Varying a minibinder against an Imm-5-like domain-containing protein

The starting design is a 74-residue minibinder that lays its first two strands against the largely helical surface of an Imm-5-like domain-containing protein from Actinomycetes, with its second helix alongside. All structures here are computed, as is every verdict on whether binding rises, falls or holds; nothing is measured.

Target sequence: MIPTPDVPATSNPNPTDLTLSEEHRKELIGWAARCVARLLPIFHQHRPADQRLDEALAAVEKFQDNTFSVGQMRTLAFGCHAAARDCTNAQAKAVARACGQAIAIAHMGGHARNLARYTRQALADPSEELAWQREQLPSHLQDYVYRT

Starting binder sequence: LERMIAKIESQLPEGSEILDQEPFPRDGQTIVVLFVELADGTVWVLVVTIYREGKNEYFELLSAEREEDVLARR

Predicted starting complex, target first:
């Protein structure tokens, strides 16, 4: 059980600021899905019959065209995290976590900021992949995701 | 920072995992927003300050709420 603190201060970050607009969430989730799709073979090497990441990635276009709700995407994200808990291989687990957080962008755009961390956990030499990911991100979202 | 995040994670309920961390550097401290999955699958948003006094680093929990509640008031 997480205790409920007494919280002072309007100076603290407000988590709602991490949500972003629905239009930005649709752009970011598309980018994140493309990034995770390149990592997906690592997961399947260790979990060849597990389709939960594939199902979640296939849903991204349905979210973008308003066929799937935020709630449906949250359920699929939870499925990815369940797949991660089933992994014994650390790299496969990182890919499943990356997928879960990519899909979670549907409800909170700030999750996009952590894709690089999971990519570094998934790859022995991530530098070229990280560069590709940054290159694929629309320019108007670069400062938000990479905070430079 | 990662050392303090690992320390924070060790004090979370059994089965918890930090899914995302969003640091916000401040003068004299770093405020970090953590997204924590509990064993039952629920996600909580924690706001924690990390600061140093002398040689030692400390953290304090500033707020904790379910991610559902954050989204509902958006």
């Amino acid at each position: 059980m997480i205790p409920t603190p007494d919280v002072p201060a309007t100076s603290n970050p407000n988590p709602t600021d991490l949500t972003l607009s629905e239009e930005h969430r649709k752009e970011l989730i598309g980018w994140a899905a493309r990034c995770v799709a390149r990592l997906l073979p690592i997961f399947h090497q260790h979990r060849p019959a597990d389709q939960r990441l594939d199902e979640a990635l296939a849903a991204v276009e349905k979210f973008q065209d308003n066929t799937f709700s935020v709630g449906q995407m949250r359920t699929l994200a939870f499925g990815c995290h369940a797949a991660a808990r089933d992994c014994t291989n650390a790299q496969a687990k990182a890919v499943a976590r990356a997928c879960g957080q990519a899909i979670a962008i549907a409800h909170m755009g700030g999750h996009a900021r952590n894709l690089a961390r999971y990519t570094r956990q998934a790859l022995a030499d991530p530098s070229e992949e990280l560069a590709w990911q940054r290159e694929q991100l629309p320019s108007h979202l670069q400062d938000y995701v990479y905070r430079t | 920072l990662e050392r303090m995040i690992a320390k924070i994670e060790s004090q979370l309920p059994e089965g918890s995992e930090i899914l995302d961390q969003e640091p916000f550097p401040r003068d004299g401290q770093t405020i970090v927003v953590l997204f924590v999955e509990l064993a039952d699958g629920t996600v909580w948003v924690l706001v924690v300050t990390i600061y140093r006094e002398g040689k030692n680093e400390y953290f304090e929990l500033l707020s904790a709420e379910r991610e559902e509640d954050v989204l509902a008031r958006r």

On the binder's first strand, E17 pairs with target K93 and R97, L19 rests against H81, R97 and Q101, D20 hydrogen-bonds to Q101 and H111, and E22 pairs with R113 and R147. On the second strand, F35 covers target L18, M108 and H111. The second helix meets target P15, T16, R74 and H107. Each variant is made from the reference, the best design so far, and compared with it.

What happens with L to D at position 19?

Prediction: The variant is far less likely to bind, by the model. Binder L19 lies against target H81, R97 and Q101 while its backbone hydrogen-bonds to R117 and Y118. With aspartate, the binder cannot be placed reliably. Despite the nearby arginines, this spot seems to need leucine's nonpolar bulk more than a negative charge.

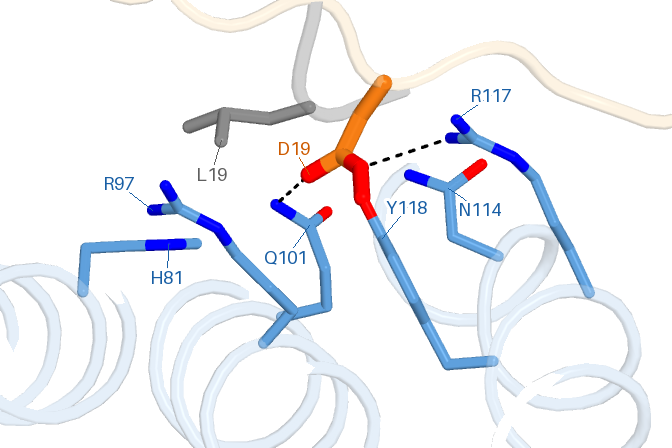
L to D at position 19, with the old side chain gray, the new one orange, and target residues including H81, R97 and Q101 blue. The close-ups each come from a single predicted structure, whose polar contacts are dashed; the text counts only contacts that most of the models share.

How does L to D at position 71 fare?

Prediction: It is inferior by the score. Binder L71, on the second helix, leans on target H107. Aspartate keeps that contact and adds a salt bridge to target R74, so the contacts alone do not explain the decline. Perhaps the bridge fails to repay the cost of partly shielding a charge from water.

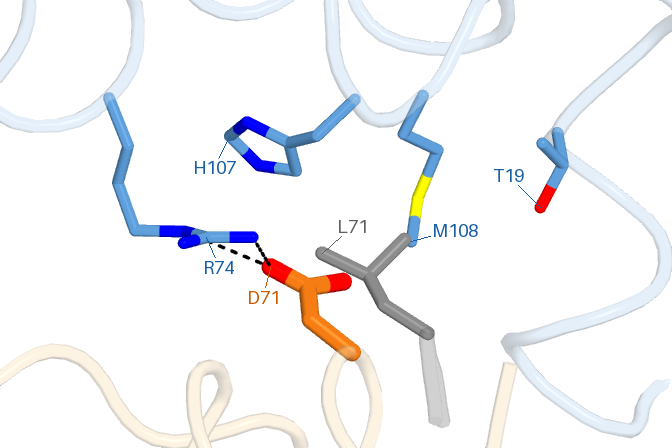
L to D at position 71, near target R74, H107 and M108.

What about G to Q at position 15 with S to I at position 63?

Prediction: The pair is predicted to be very harmful. Binder G15, in a loop, hydrogen-bonds through its backbone to target R85, while S63 on the fourth strand has no lasting target contact. The variant's placement is uncertain. The loop may need a backbone shape that glycine adopts easily, but either mutation could be responsible.

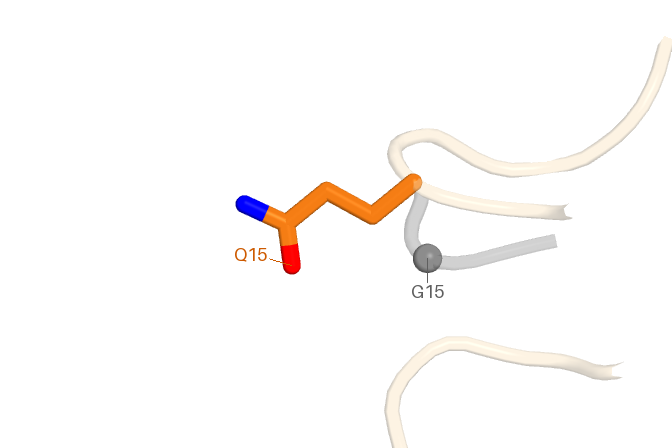
G to Q at position 15, with no target residue near enough to draw.

What follows from S to W at position 63 and R to Q at position 73?

Prediction: By the model, binding becomes much less likely. Binder R73 on the second helix touches target T16 in the reference, and S63 has no steady partner. No dependable complex emerges for the variant. Both larger, nonpolar replacements for S63 fare badly, which may reflect crowding, though neither is tested alone.

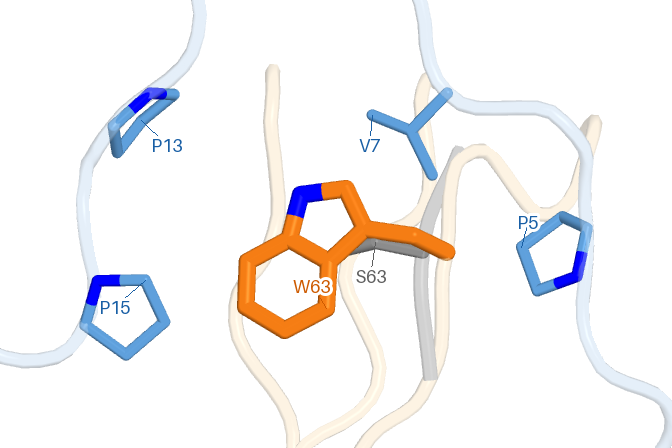
S to W at position 63, overlaid on the reference pose beside target P5, V7, P13 and P15.

How do Q to E at position 21 and F to I at position 24 compare with the reference?

Prediction: Together they are far inferior by the score. On the binder's first strand, the backbone of Q21 hydrogen-bonds to target N114 and F24 sits against target P13. The variant has no trustworthy docking arrangement. Aromatic rings fit well against proline, so losing the ring is a plausible cause, although the added charge could also matter.

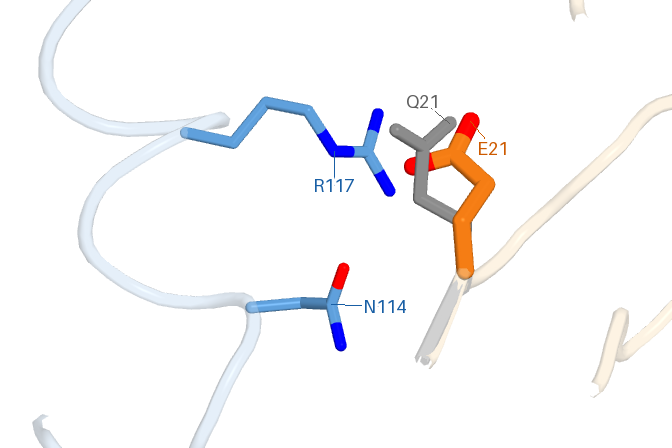
Q to E at position 21, overlaid on the reference pose beside target N114 and R117.

What is the effect of R to Y at position 26 plus A to Y at position 64?

Prediction: These mutations are predicted to be very harmful. Binder R26, on the first strand, only grazes target S11 and P13, and A64 on the fourth makes no steady contact, yet the variant cannot be positioned with confidence. Such sparse contacts leave the result unexplained.

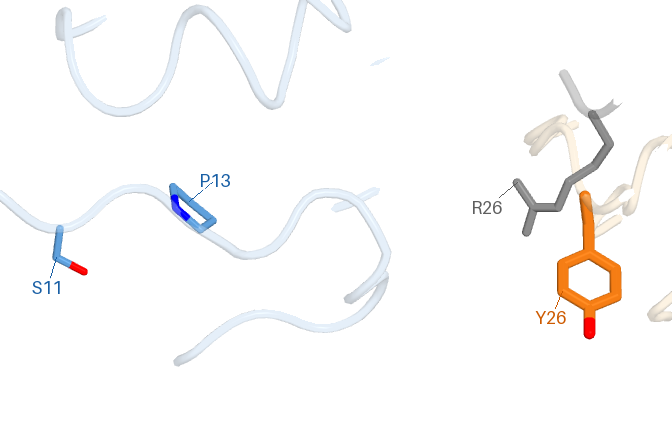
R to Y at position 26, near target S11 and P13.

What happens with L to M at position 19 and D to K at position 20?

Prediction: This variant is far less likely to bind, by the model. Next to L19 and its contacts with target H81, R97 and Q101, binder D20 hydrogen-bonds to target Q101 and H111 and touches N114. The new binding arrangement is unresolved. Methionine stays nonpolar, whereas lysine reverses a charge and adds length, making it the likelier but unproven cause.

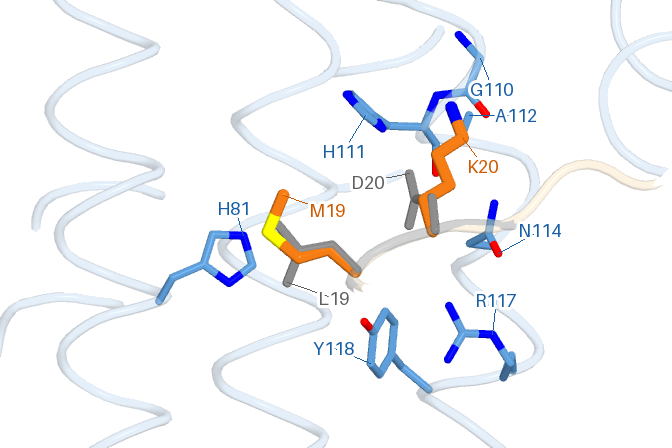
L to M at position 19 and D to K at position 20, overlaid on the reference pose near target H81, H111 and N114.

What about I to T at position 18 with R to Q at position 74?

Prediction: The pair is predicted to be helpful and becomes the reference. On the first strand, binder I18 brushes target Y118, and threonine brushes R117 as well. The binder's terminal R74 lies against target T19, close to the like charge of target R25; glutamine lightly touches T19 and M108. Relief of that repulsion may explain the gain, though the mutations are not separated. Elsewhere, binder F24 gains contact with target L18 and binder L71 with target R74, while binder D20, E67 and V70 give up some contact.

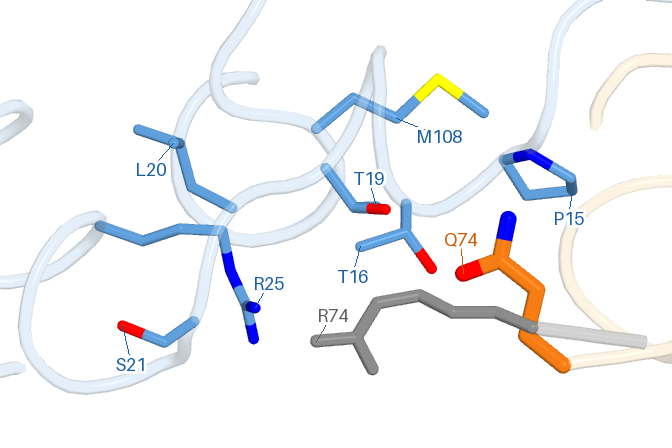
R to Q at position 74, near target T19, R25 and M108.

How do E to F at position 22 and L to Q at position 62 fare?

Prediction: By the score, the variant is far inferior. Phenylalanine contacts target L18, M108, G110 and R113 but forfeits binder E22's salt bridges to R113 and R147. The binder shifts, its P23 losing a backbone hydrogen bond to target R147 and its E67 losing packing against H107. Position 22 may need a polar group. Position 62, on the fourth strand, has no steady target contact either way but could affect the fold.

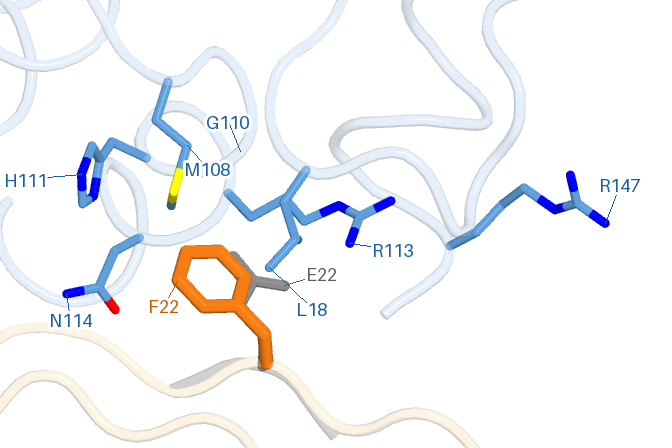
E to F at position 22, near target L18, M108, R113 and R147.

What does E to Q at position 22 do alone?

Prediction: It makes the design more likely to bind, by the model, and is carried forward. Glutamine keeps contact with target L18 and trades the salt bridges for hydrogen bonds to R113 and the backbone of G110. Binder V47 also gains contact with target N12. Unlike glutamate, an amide can both donate and accept hydrogen bonds, which appears to suit this site better than a charge.

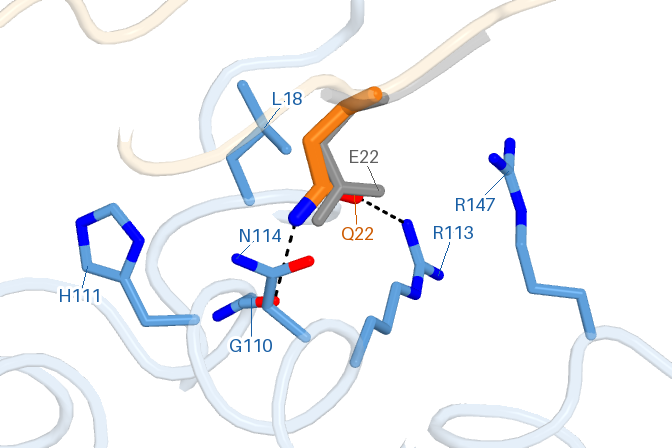
E to Q at position 22, near target L18, G110 and R113.

What follows from D to Y at position 20?

Prediction: The mutation is predicted to be very harmful. Binder D20 hydrogen-bonds to target H111 and nestles against H111 and N114; with tyrosine, no reliable complex is found. Taken with the lysine variant, this suggests a snug site suited to a short, acidic side chain.

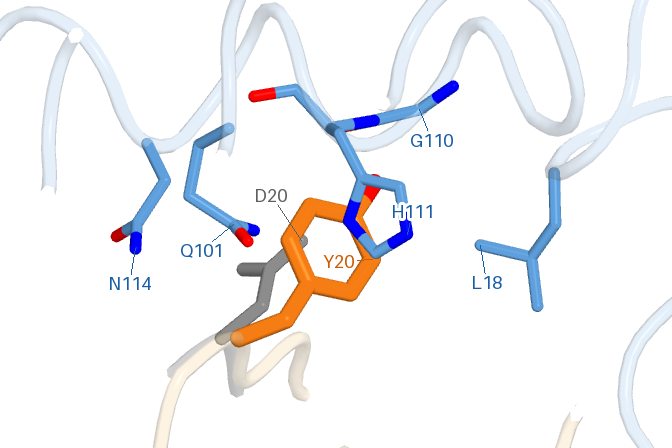
D to Y at position 20, overlaid on the reference pose near target Q101, H111 and N114.

How does E to I at position 17 fare alongside L to V at position 71?

Prediction: The combination is far inferior by the score. In the reference, binder E17 forms salt bridges with target K93 and R97, and L71 rests on target R74 and H107. The variant docks differently, with I17 against target N114, R117 and Y118 and V71 skimming R85. Losing the charge pairing may unseat the strand, though the smaller valine could contribute.

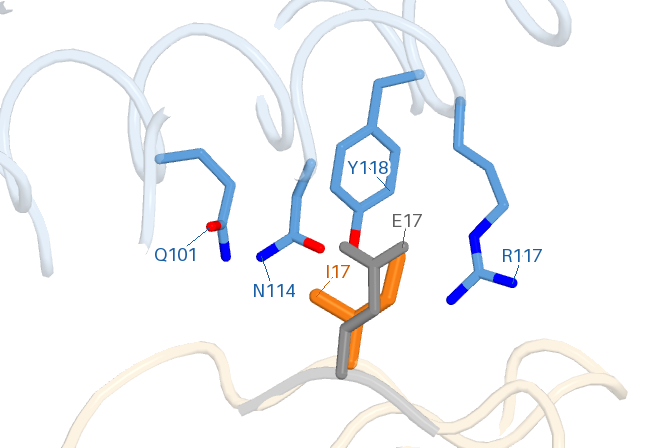
E to I at position 17, with the binders superimposed near target N114, R117 and Y118.

What about F to Q at position 35 with E to Q at position 37?

Prediction: Binding is much less likely, by the model. On the second strand, binder F35 covers target M108 and H111, and E37 forms salt bridges with target R85 and R97. The variant's position is uncertain. It removes both a nonpolar ring and a complementary charge, and either loss might suffice.

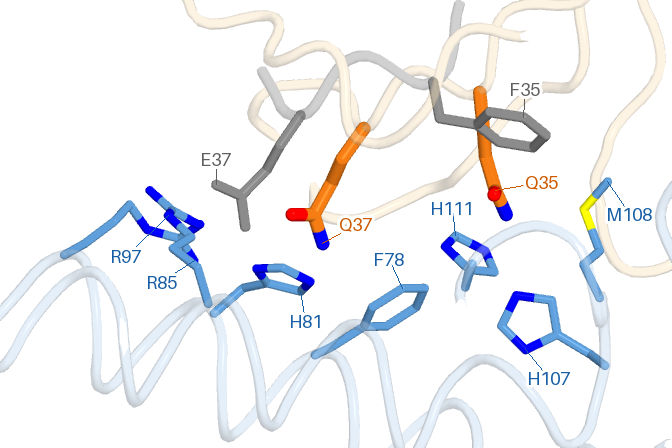
F to Q at position 35 and E to Q at position 37, near target R85, R97, M108 and H111.

What does F to L at position 35 do alone?

Prediction: It is predicted to be very harmful. With leucine replacing the ring that meets target M108 and H111, the binder finds no convincing placement. Nonpolar character alone seems insufficient; the size or flat aromatic face of phenylalanine probably matters.

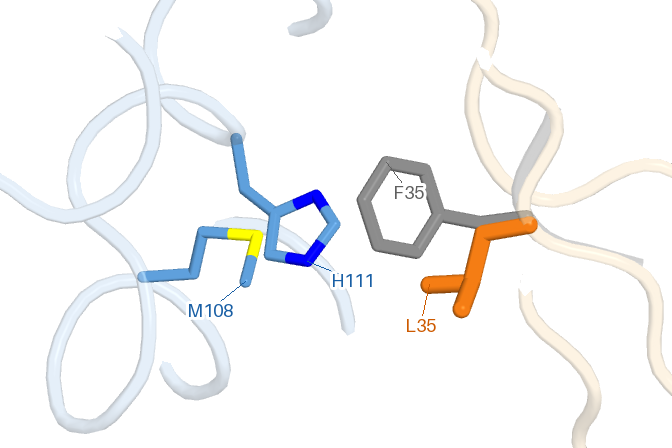
F to L at position 35, overlaid on the reference pose beside target M108 and H111.

What is the effect of T to M at position 18 plus E to L at position 67?

Prediction: The result is far inferior by the score. Binder T18 has only glancing contacts, but E67 on the second helix forms a salt bridge with target R74 and a hydrogen bond with H107. The variant sits differently, with L67 against target F78 and M18 grazing Q101. Leucine's inability to make those polar links is a likely cause, although methionine cannot be excluded.

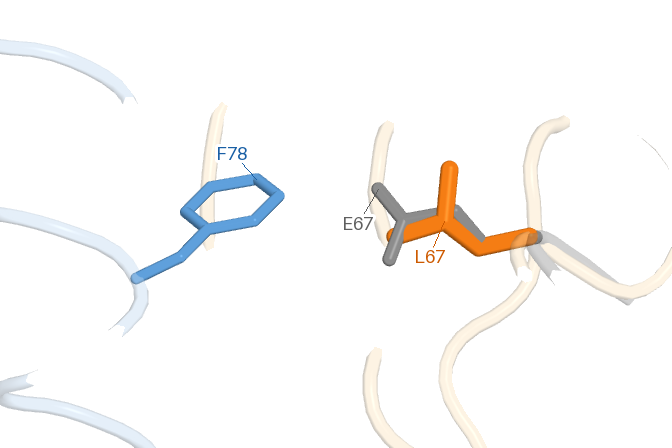
E to L at position 67, with the binders superimposed beside target F78.

What happens with Q to R at position 29 and V to L at position 47?

Prediction: The variant is superior by the score and becomes the reference. Binder Q29, on the second strand, has no steady partner, whereas arginine hydrogen-bonds to the backbone of target T10. On the third strand, V47 touches target N12, while leucine meets P15. Binder R26 gains a hydrogen bond to the backbone of target S11, I31 reaches N12, and F35 takes over from F24 and V33 against target L18. A closer hold on the target's N-terminal stretch may explain the gain, which could come from either mutation.

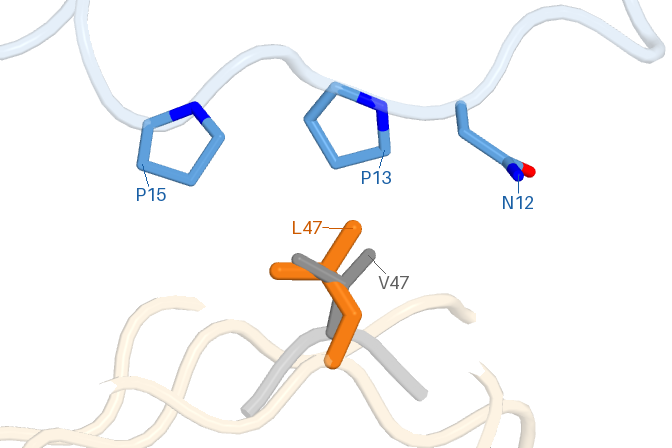
V to L at position 47, near target N12, P13 and P15.

This last reference is the best design overall, far superior to the start by the score. It carries I to T at position 18, E to Q at position 22, Q to R at position 29, V to L at position 47 and R to Q at position 74, and its modelled interface is confident.

Final binder sequence: LERMIAKIESQLPEGSETLDQQPFPRDGRTIVVLFVELADGTVWVLLVTIYREGKNEYFELLSAEREEDVLARQ

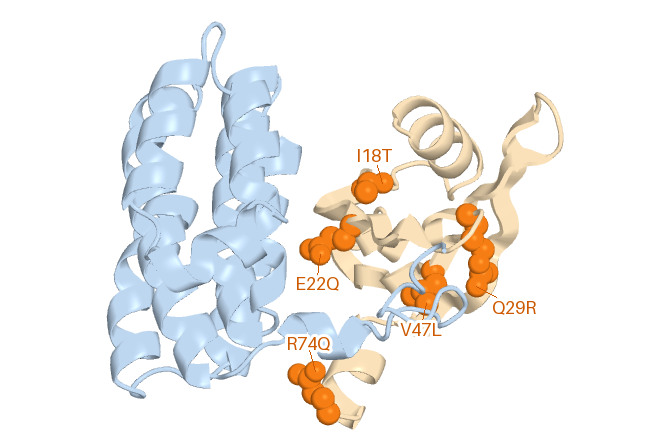
The whole final complex, with the target pale blue, the binder pale orange and side chains that differ from the start as orange spheres.

What does this target want from a binder?

The predictions favor leucine at binder position 19 against target H81 and R97, a short acid at 20 beside H111, and an aromatic ring at 35 over M108 and H111. They also prefer a neutral amide at 22 and leucine over aspartate at 71. Single mutations support each of these.

Paired mutations suggest, less firmly, keeping glycine at 15, phenylalanine at 24, a small residue at 63, and acids at 17, 37 and 67 facing the target's basic side chains. They also favor threonine at 18 with glutamine at 74, and arginine at 29 with leucine at 47 along the target's N-terminal stretch. The predictions argue against acids at 19 or 71, bulk at 20 and a smaller side chain at 35, and possibly against a positive charge near target R25.